# Mutating a nanobody against a bacterial TfoX domain protein

The target was a bacterial TfoX N-terminal domain-containing protein, possibly a single domain of it. Its site combined a helical surface bearing acidic and uncharged side chains with neighbouring strands. All structures and outcomes described here were predicted by computation, and none was measured.

Target sequence: MPDHPTDLFHDVATTALTQPGVATGTMMGFPCLRVGGAFFASCDHRTGDLIVKLPRHRVEQLIDAGRGKPFAPAGRTFREWVLIDDRDEARWVGLIDEARRFVSGQS

Starting nanobody: QVQLQESGGGLVEAGGSLRLSCLGSGLISSYRAMGWFRQAPGKEREFVASIRSADGRTNYADSVKGRFTISRDNAKNTVYLQMSSLKPEDTAVYYCAGYYWPYPWVWGQGTQVTVSS

In silico complex, binder last:
């Protein structure tokens, strides 16, 4: 079985992919999950860190609590995306589902 | 391309048990996950259970937790769904499925399960 930095993301993504309307995609070269055409979760292909789309206040809350980091590719901070660099699978499943619900509610 | 063939469906009384099997024409261990979905007449296909290839971790829909068990036997290239304490609302066509990123789910043809009251 291959041991790649993105293996945890691909494994936890299978849970999200059981949900109606969830599909794969690519965002800035990173593997992504989308629902209704909108991206809600991704993985940095080099580090394996999780990146999830959440409301701005939720992103700020996570960062302020030391539970997430700014997602700032190419020096631009994305205020509705947060980087998660732990490897807590249960937490990842929960955050991905939170992100899916957030993005589904925007449409 | 791997094809999935379900078997073991049939008519069973409420409270009874049934074991579904899913045989792959190629290695089922090559998928990230194997699973079972079901579709009742007039309803959307819904998730039932899954098993991850990497570590064997299972997931279940709330409606079947404690009653259904997914398992696999890699030597026989087969995934099973053991169904117990069956209810009329479990009546559906049951589909085996395999998932490998980034491709769509590969589906079997389905096997009918009918639970009489």
């Amino acid at each position: 079985m291959p041991d790649h930095p993105t293996d945890l993301f691909h494994d936890v993504a299978t849970t999200a992919l059981t949900q109606p309307g969830v599909a794969t995609g690519t965002m800035m070269g990173f593997p992504c999950l989308r629902v209704g055409g909108a991206f809600f979760a991704s993985c940095d292909h080099r580090t394996g860190d999780l990146i999830v789309k959440l409301p701005r206040h939720r992103v700020e809350q996570l960062i302020d609590a030391g539970r997430g980091k700014p997602f700032a590719p190419a020096g631009r901070t994305f205020r509705e995306w947060v980087l998660i660099d732990d490897r807590d699978e249960a937490r990842w499943v929960g955050l991905i589902d939170e992100a899916r619900r957030f993005v589904s509610g925007q449409s | 391309q791997v094809q999935l063939q379900e078997s073991g469906g049939g008519l069973v009384e409420a409270g009874g048990s049934l074991r579904l099997s899913c045989l792959g024409s190629g290695l089922i261990s090559s998928y990230r996950a194997m699973g079972w979905f079901r579709q009742a007449p007039g309803k959307e296909r819904e998730f039932v259970a899954s098993i991850r290839s990497a570590d064997g971790r299972t997931n279940y829909a709330d409606s079947v937790k404690g009653r259904f068990t997914i398992s696999r036997d890699n030597a026989k290239n087969t995934v099973y769904l053991q169904m117990s304490s069956l209810k009329p609302e479990d009546t559906a066509v049951y589909y085996c499925a395999g998932y490998y990123w980034p491709y769509p789910w590969v589906w079997g043809q389905g096997t009918q399960v009918t639970v009489s009251s």

Residues are numbered sequentially along each chain, not by an antibody scheme. In the starting model, arginines from the binder's CDR1 and CDR2 loops faced target Asp7, Asp11 and Glu89, while CDR3 reached from target His10 and Leu17 to the strands around Thr24 and Pro31. Each variant was made by mutating the baseline, meaning the best binder so far, and was compared with it.

## The acidic patch facing CDR1 and CDR2

Arg32Asp replaced a CDR1 arginine that formed salt bridges with target Asp7 and Asp11 and rested against His10. The predicted call was reduced binding. The variant could not be placed reliably, probably because a carboxylate now faced two acidic side chains.

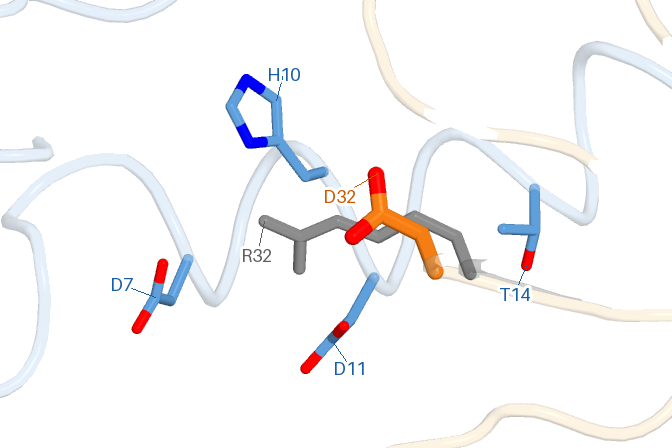
Arg32Asp near target Asp7, His10 and Asp11, with the old side chain in gray, the new one in orange and target residues in blue. Here and below, any dashes link polar atoms that lie close in one sampled model; a bond that most other predictions lack is treated as absent in the text.

Arg52Ala shortened a CDR2 side chain that lay against target Asp11 and paired with Glu89. The variant's modelled grip loosened. No dependable binding geometry emerged, and alanine presumably lacked both the reach and the charge to engage these acids.

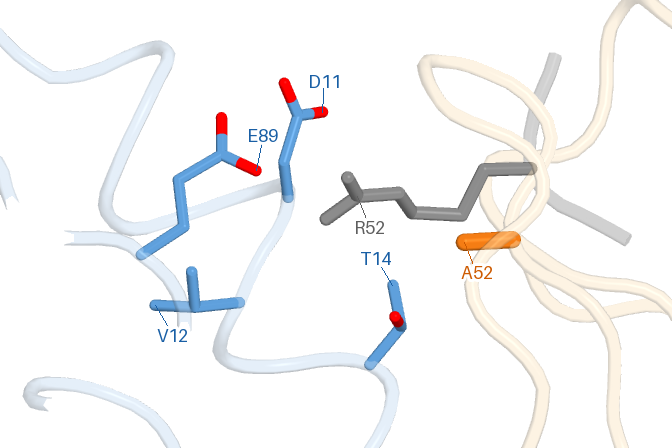
Arg52Ala beside target Asp11, Thr14 and Glu89.

Arg32Thr came with Asn59Ser, changing the partner of target Asp7 and Asp11 and a CDR2 residue that only grazed target Thr15. Under this pair, predicted affinity went down. The pose was uncertain. Lost salt bridges seemed the likelier cause, though the two effects could not be separated.

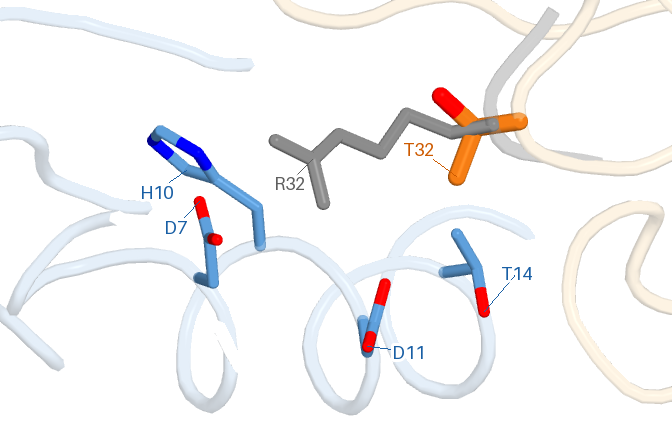
Arg32Thr with target Asp7, His10 and Asp11.

## The helix face and neighbouring strands

Ala33Gly and Trp101Tyr were made together. Binder Ala33 sat on target Thr14, while Trp101 of CDR3 nestled among target Phe9, His10, Leu17, Thr24, Pro31, Cys32 and Leu33. The prediction was weaker binding. No clear pose resulted. Both mutations removed nonpolar surface, so either could have left a gap.

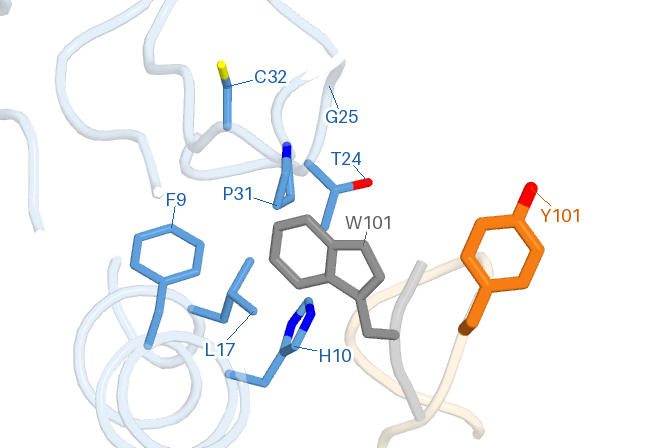
Trp101Tyr, laid onto the baseline pose, among target Phe9, His10, Leu17 and Pro31.

Trp101Gln with Trp105Met replaced that same tryptophan and another in CDR3, which hydrogen-bonded to the backbone of target Leu17. The computed grip slackened. The complex was poorly defined, plausibly because glutamine could not match the broad indole ring and methionine could not donate the hydrogen bond.

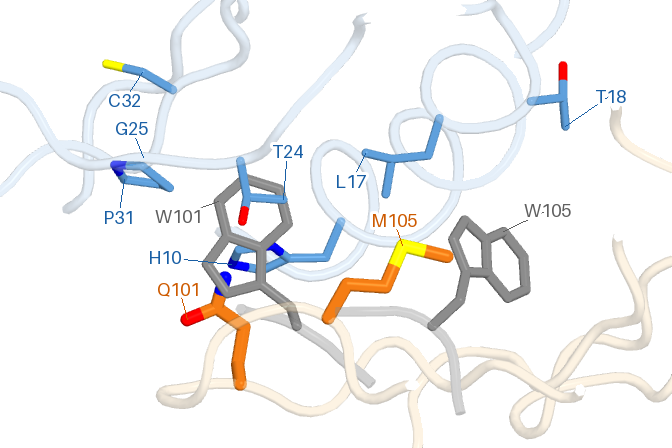
Trp101Gln and Trp105Met near target His10, Leu17, Thr24 and Pro31.

Arg57Thr and Tyr99Asp altered a CDR2 salt bridge to target Glu89 and a CDR3 ring lying on target Thr14 and Leu17. Expected affinity fell. There was no trustworthy pose to inspect. The missing ion pair, a new charge beside leucine, or both might have been responsible.

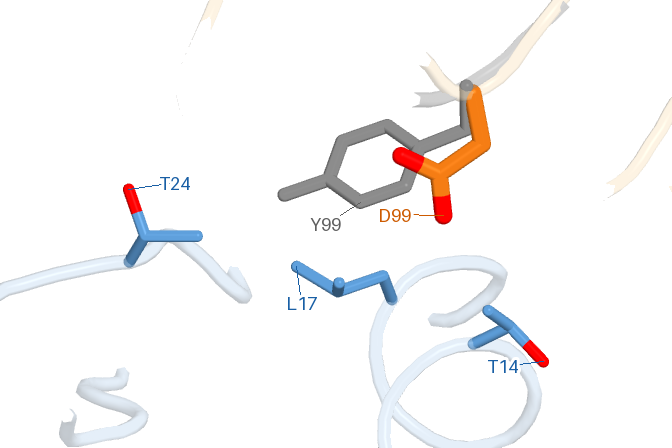
Tyr99Asp, laid onto the baseline pose, with target Thr14, Leu17 and Thr24.

Asn59Leu changed only the CDR2 asparagine that brushed target Thr15. The predicted call was enhanced binding. Leucine settled against Thr15, suggesting that a nonpolar side chain made better use of the threonine's methyl-bearing surface. Although binder Trp101 lost contact with target Cys32, this variant became the baseline.

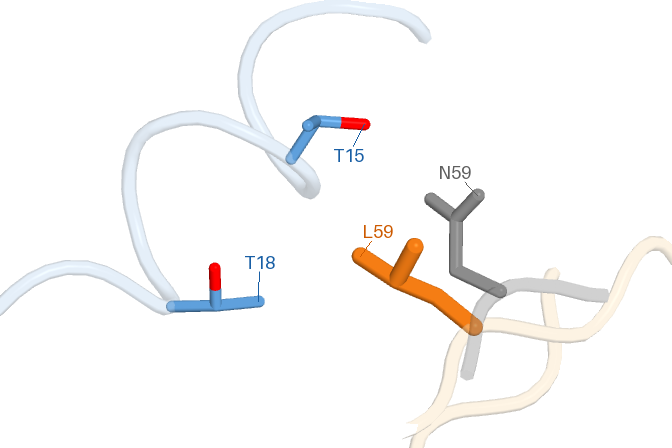
Asn59Leu beside target Thr15 and Thr18.

## Across the CDR2 and CDR3 contacts

Arg52Leu, on the Leu59 baseline, replaced an arginine paired with target Glu89. The modelled grip loosened. Leucine lay against target Asp11 and Thr14, and binder Trp101 picked up target Cys32 and Leu33. The extra packing apparently did not repay the lost salt bridge.

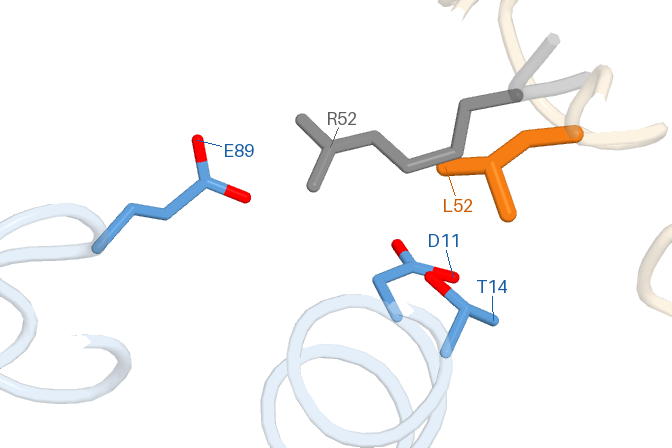
Arg52Leu with target Asp11, Thr14 and Glu89.

Trp101Thr exchanged the ring that now touched target His10, Thr24, Gly25 and Pro31 for a small polar side chain. Predicted affinity went down. Threonine found no lasting contact, and the binder shifted. Its framework Phe37 and Phe47 met target Leu17, and its Glu44 paired with target Arg34. Meanwhile, binder Arg32 left target His10, and binder Arg52 and Arg57 lost target Glu89. The tryptophan therefore seemed to set the orientation of the whole nanobody.

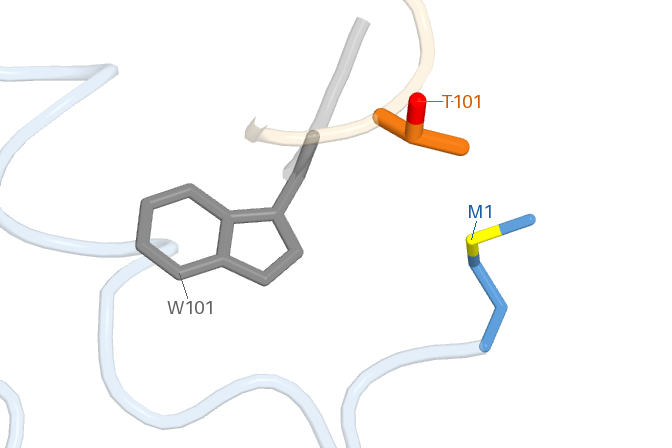
Trp101Thr near target Met1, with the baseline binder laid onto the new pose.

Tyr99Phe was combined with Trp101Tyr. Binder Tyr99 hydrogen-bonded to target His10 and leaned on Thr14 and Leu17, while the tryptophan bridged helix and strands. The calculation pointed to reduced binding. It gave no reliable placement, leaving the missing hydroxyl and the smaller ring as possible causes.

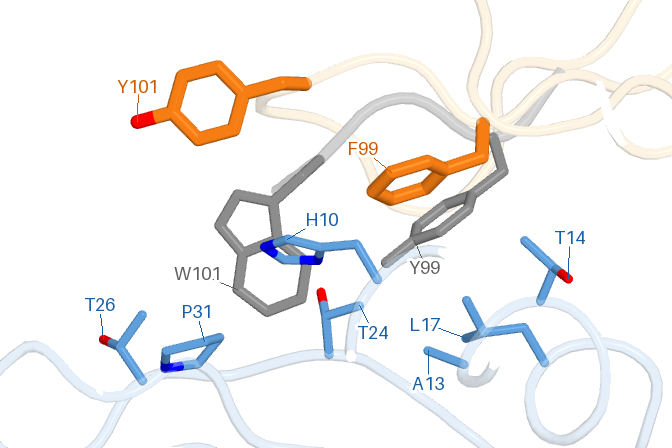
Tyr99Phe and Trp101Tyr, laid onto the baseline pose, near target His10, Leu17, Thr24 and Pro31.

Arg52Trp put a bulky aromatic in place of the arginine paired with target Glu89. The predicted grip loosened greatly. No convincing pose remained. The charge was gone, as with alanine and leucine, and the rigid ring may also have crowded the helix.

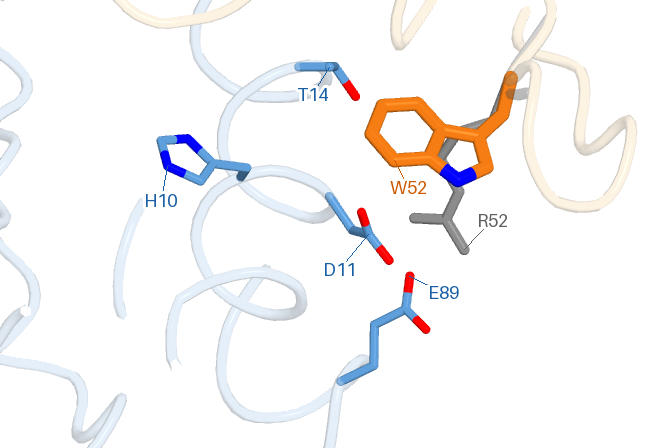
Arg52Trp beside target His10, Asp11 and Glu89.

Tyr99Phe alone removed the hydroxyl from the residue that bonded to target His10 and touched Thr14 and Leu17. Computed affinity went up. Phenylalanine rested on target Leu17 and Thr24, while binder Trp101 regained target Leu17, Cys32 and Leu33. Giving up the hydrogen bond may have let both rings seat better, and the result implicated Trp101Tyr in the earlier pairing with Tyr99Phe. Phe99 joined Leu59 in the baseline.

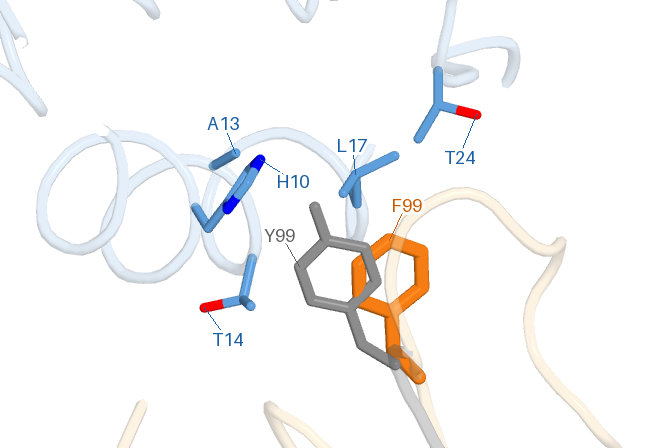
Tyr99Phe among target His10, Thr14, Leu17 and Thr24.

## CDR1 and the rim of CDR3

Arg32Trp with Pro104Asn changed the arginine bridging target Asp7 and Asp11 and a CDR3 proline with no persistent target contact. The predicted call was sharply reduced binding. The binder's position was unresolved. Losing the charge fitted the other Arg32 variants, although a more flexible CDR3 could have contributed.

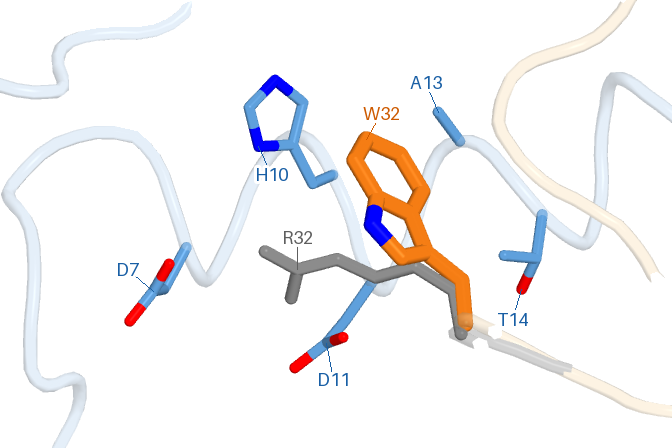
Arg32Trp, laid onto the baseline pose, near target Asp7, His10 and Asp11.

Tyr103Glu and Pro104Asn replaced two CDR3 residues that did not consistently touch the target. The modelled grip weakened. Glutamate skimmed target Thr24, and asparagine met target Ala23. Binder Phe99 gained target Thr14, while binder Trp101 traded target Leu17 for Ala13. These contacts did not clearly explain the result, but the original pair may have supported the loop's shape.

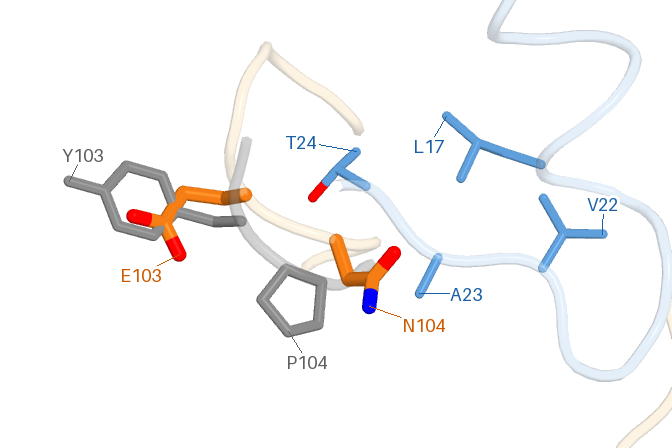
Tyr103Glu and Pro104Asn beside target Val22, Ala23 and Thr24.

Arg32Trp was next paired with Phe99Met, altering the salt bridges to target Asp7 and Asp11 and the ring on target Leu17 and Thr24. Expected affinity dropped steeply. No credible pose was found. Arg32Trp was the natural suspect, having appeared in another large loss, but it was never tested alone.

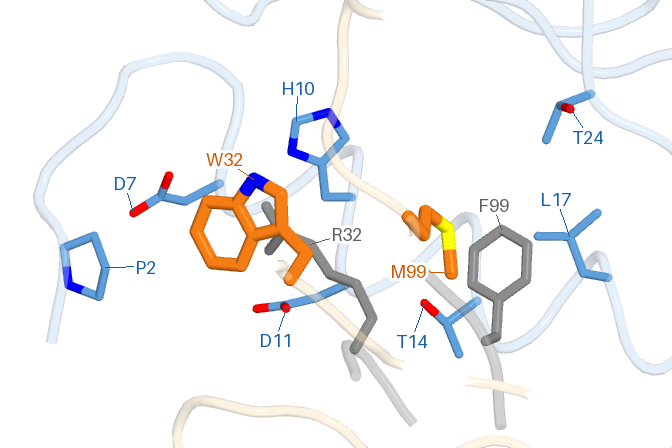
Arg32Trp and Phe99Met with target Asp7, Asp11, Leu17 and Thr24.

Phe99Met with Tyr100Lys changed the ring on target Leu17 and Thr24 and its neighbour, which had no stable target contact. The prediction was stronger binding. Methionine kept only the Leu17 contact and lysine found no regular partner, so the contacts did not explain the gain. A more adaptable side chain or added positive charge near an acidic site might have helped. Both mutations entered the baseline alongside Leu59.

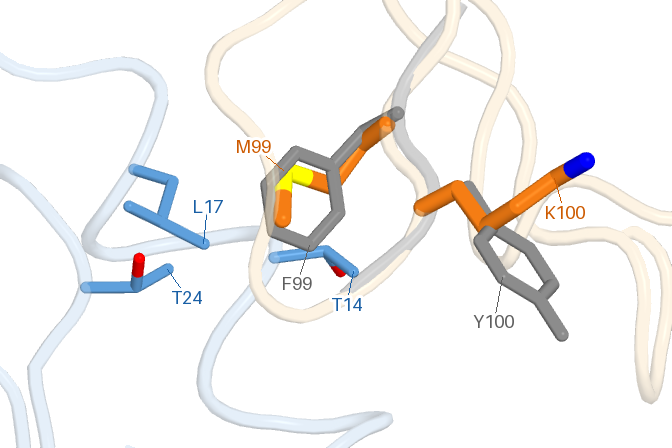
Phe99Met and Tyr100Lys near target Thr14, Leu17 and Thr24.

## Around target Asp11, Glu89 and Thr24

Arg32Asn and Arg52Phe replaced two arginines that between them engaged target Asp7, His10, Asp11 and Glu89. The computed grip became far looser. The variant had no well-defined pose, probably because neither neutral side chain could complement the acidic patch.

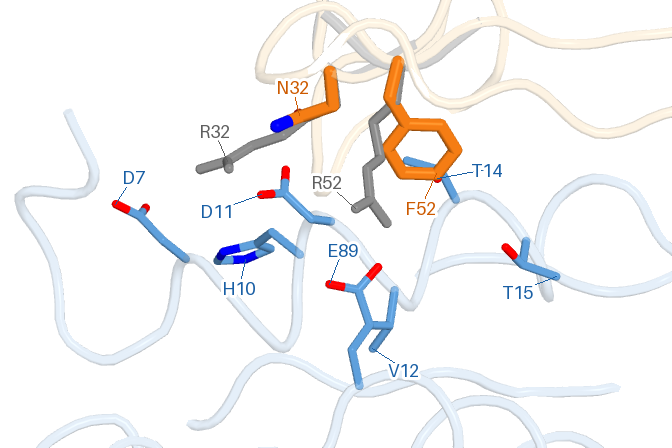
Arg32Asn and Arg52Phe, laid onto the baseline pose, with target Asp7, Asp11 and Glu89.

Arg52Leu recurred on this baseline, where the arginine lay along target Asp11 and paired with Glu89. Predicted affinity went down sharply. Leucine again touched target Asp11 and Thr14, and binder Arg32 added packing against target Asp11. As before, packing seemed a poor substitute for charge pairing.

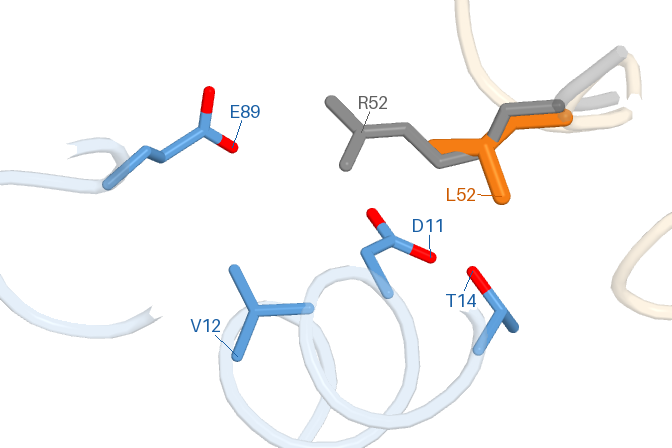
Arg52Leu beside target Asp11, Val12, Thr14 and Glu89.

Pro102Asp replaced the CDR3 proline whose backbone hydrogen-bonded to target Thr24. The predicted call was greatly reduced binding. Aspartate held no lasting contact. Binder Met99 lost its packing against target Leu17, and binder Trp105 lost its bond to that residue's backbone, although binder Trp101 gained target Ala13. Proline's rigidity had probably kept several loop residues aligned.

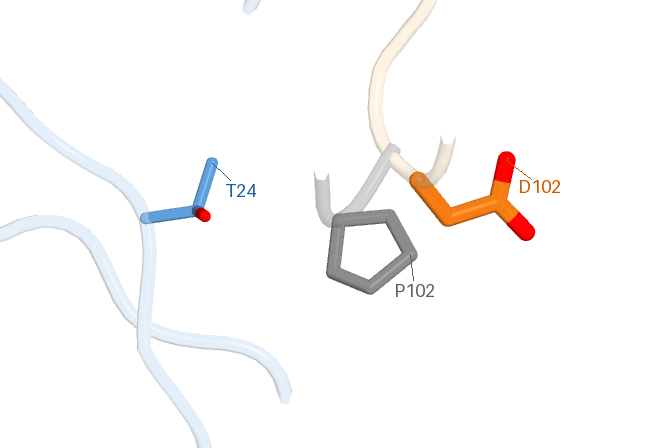
Pro102Asp beside target Thr24.

## The whole interface

The best design carried Asn59Leu, Tyr99Met and Tyr100Lys, and was predicted to bind far better than the starting nanobody, with a confidently modelled interface.

Final sequence: QVQLQESGGGLVEAGGSLRLSCLGSGLISSYRAMGWFRQAPGKEREFVASIRSADGRTLYADSVKGRFTISRDNAKNTVYLQMSSLKPEDTAVYYCAGMKWPYPWVWGQGTQVTVSS

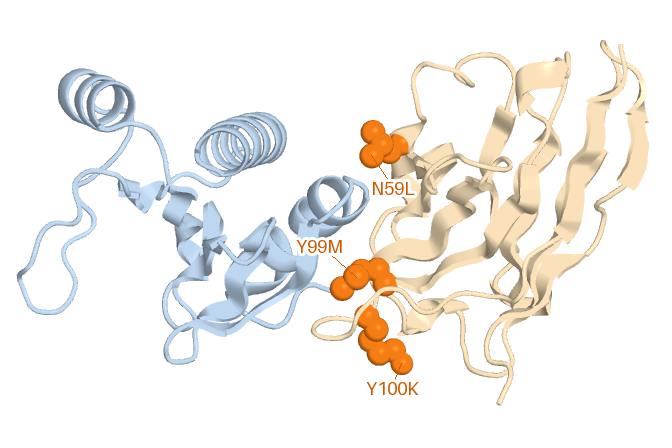
The final complex, with the target in pale blue, the binder in pale orange and side chains that differ from the start as orange spheres.

The predictions favored positive charge opposite the target's acids, with binder Arg32 facing target Asp7 and Asp11, and binder Arg52 and Arg57 facing target Glu89. The case for Arg57 was weaker, since it was changed only in a pair. In CDR3 they favored a large Trp101 between helix and strands, a rigid Pro102 beside target Thr24 and, less certainly, Trp105 bonded to the backbone of target Leu17.

Nonpolar side chains suited the nearby surface: leucine at binder position 59 against target Thr15, and either phenylalanine or methionine at position 99 against target Leu17, with methionine supported only in company with binder Lys100. The predictions argued against trading the arginines for neutral or acidic residues, shrinking Trp101, or replacing the CDR3 prolines, even where a variant gained new contacts.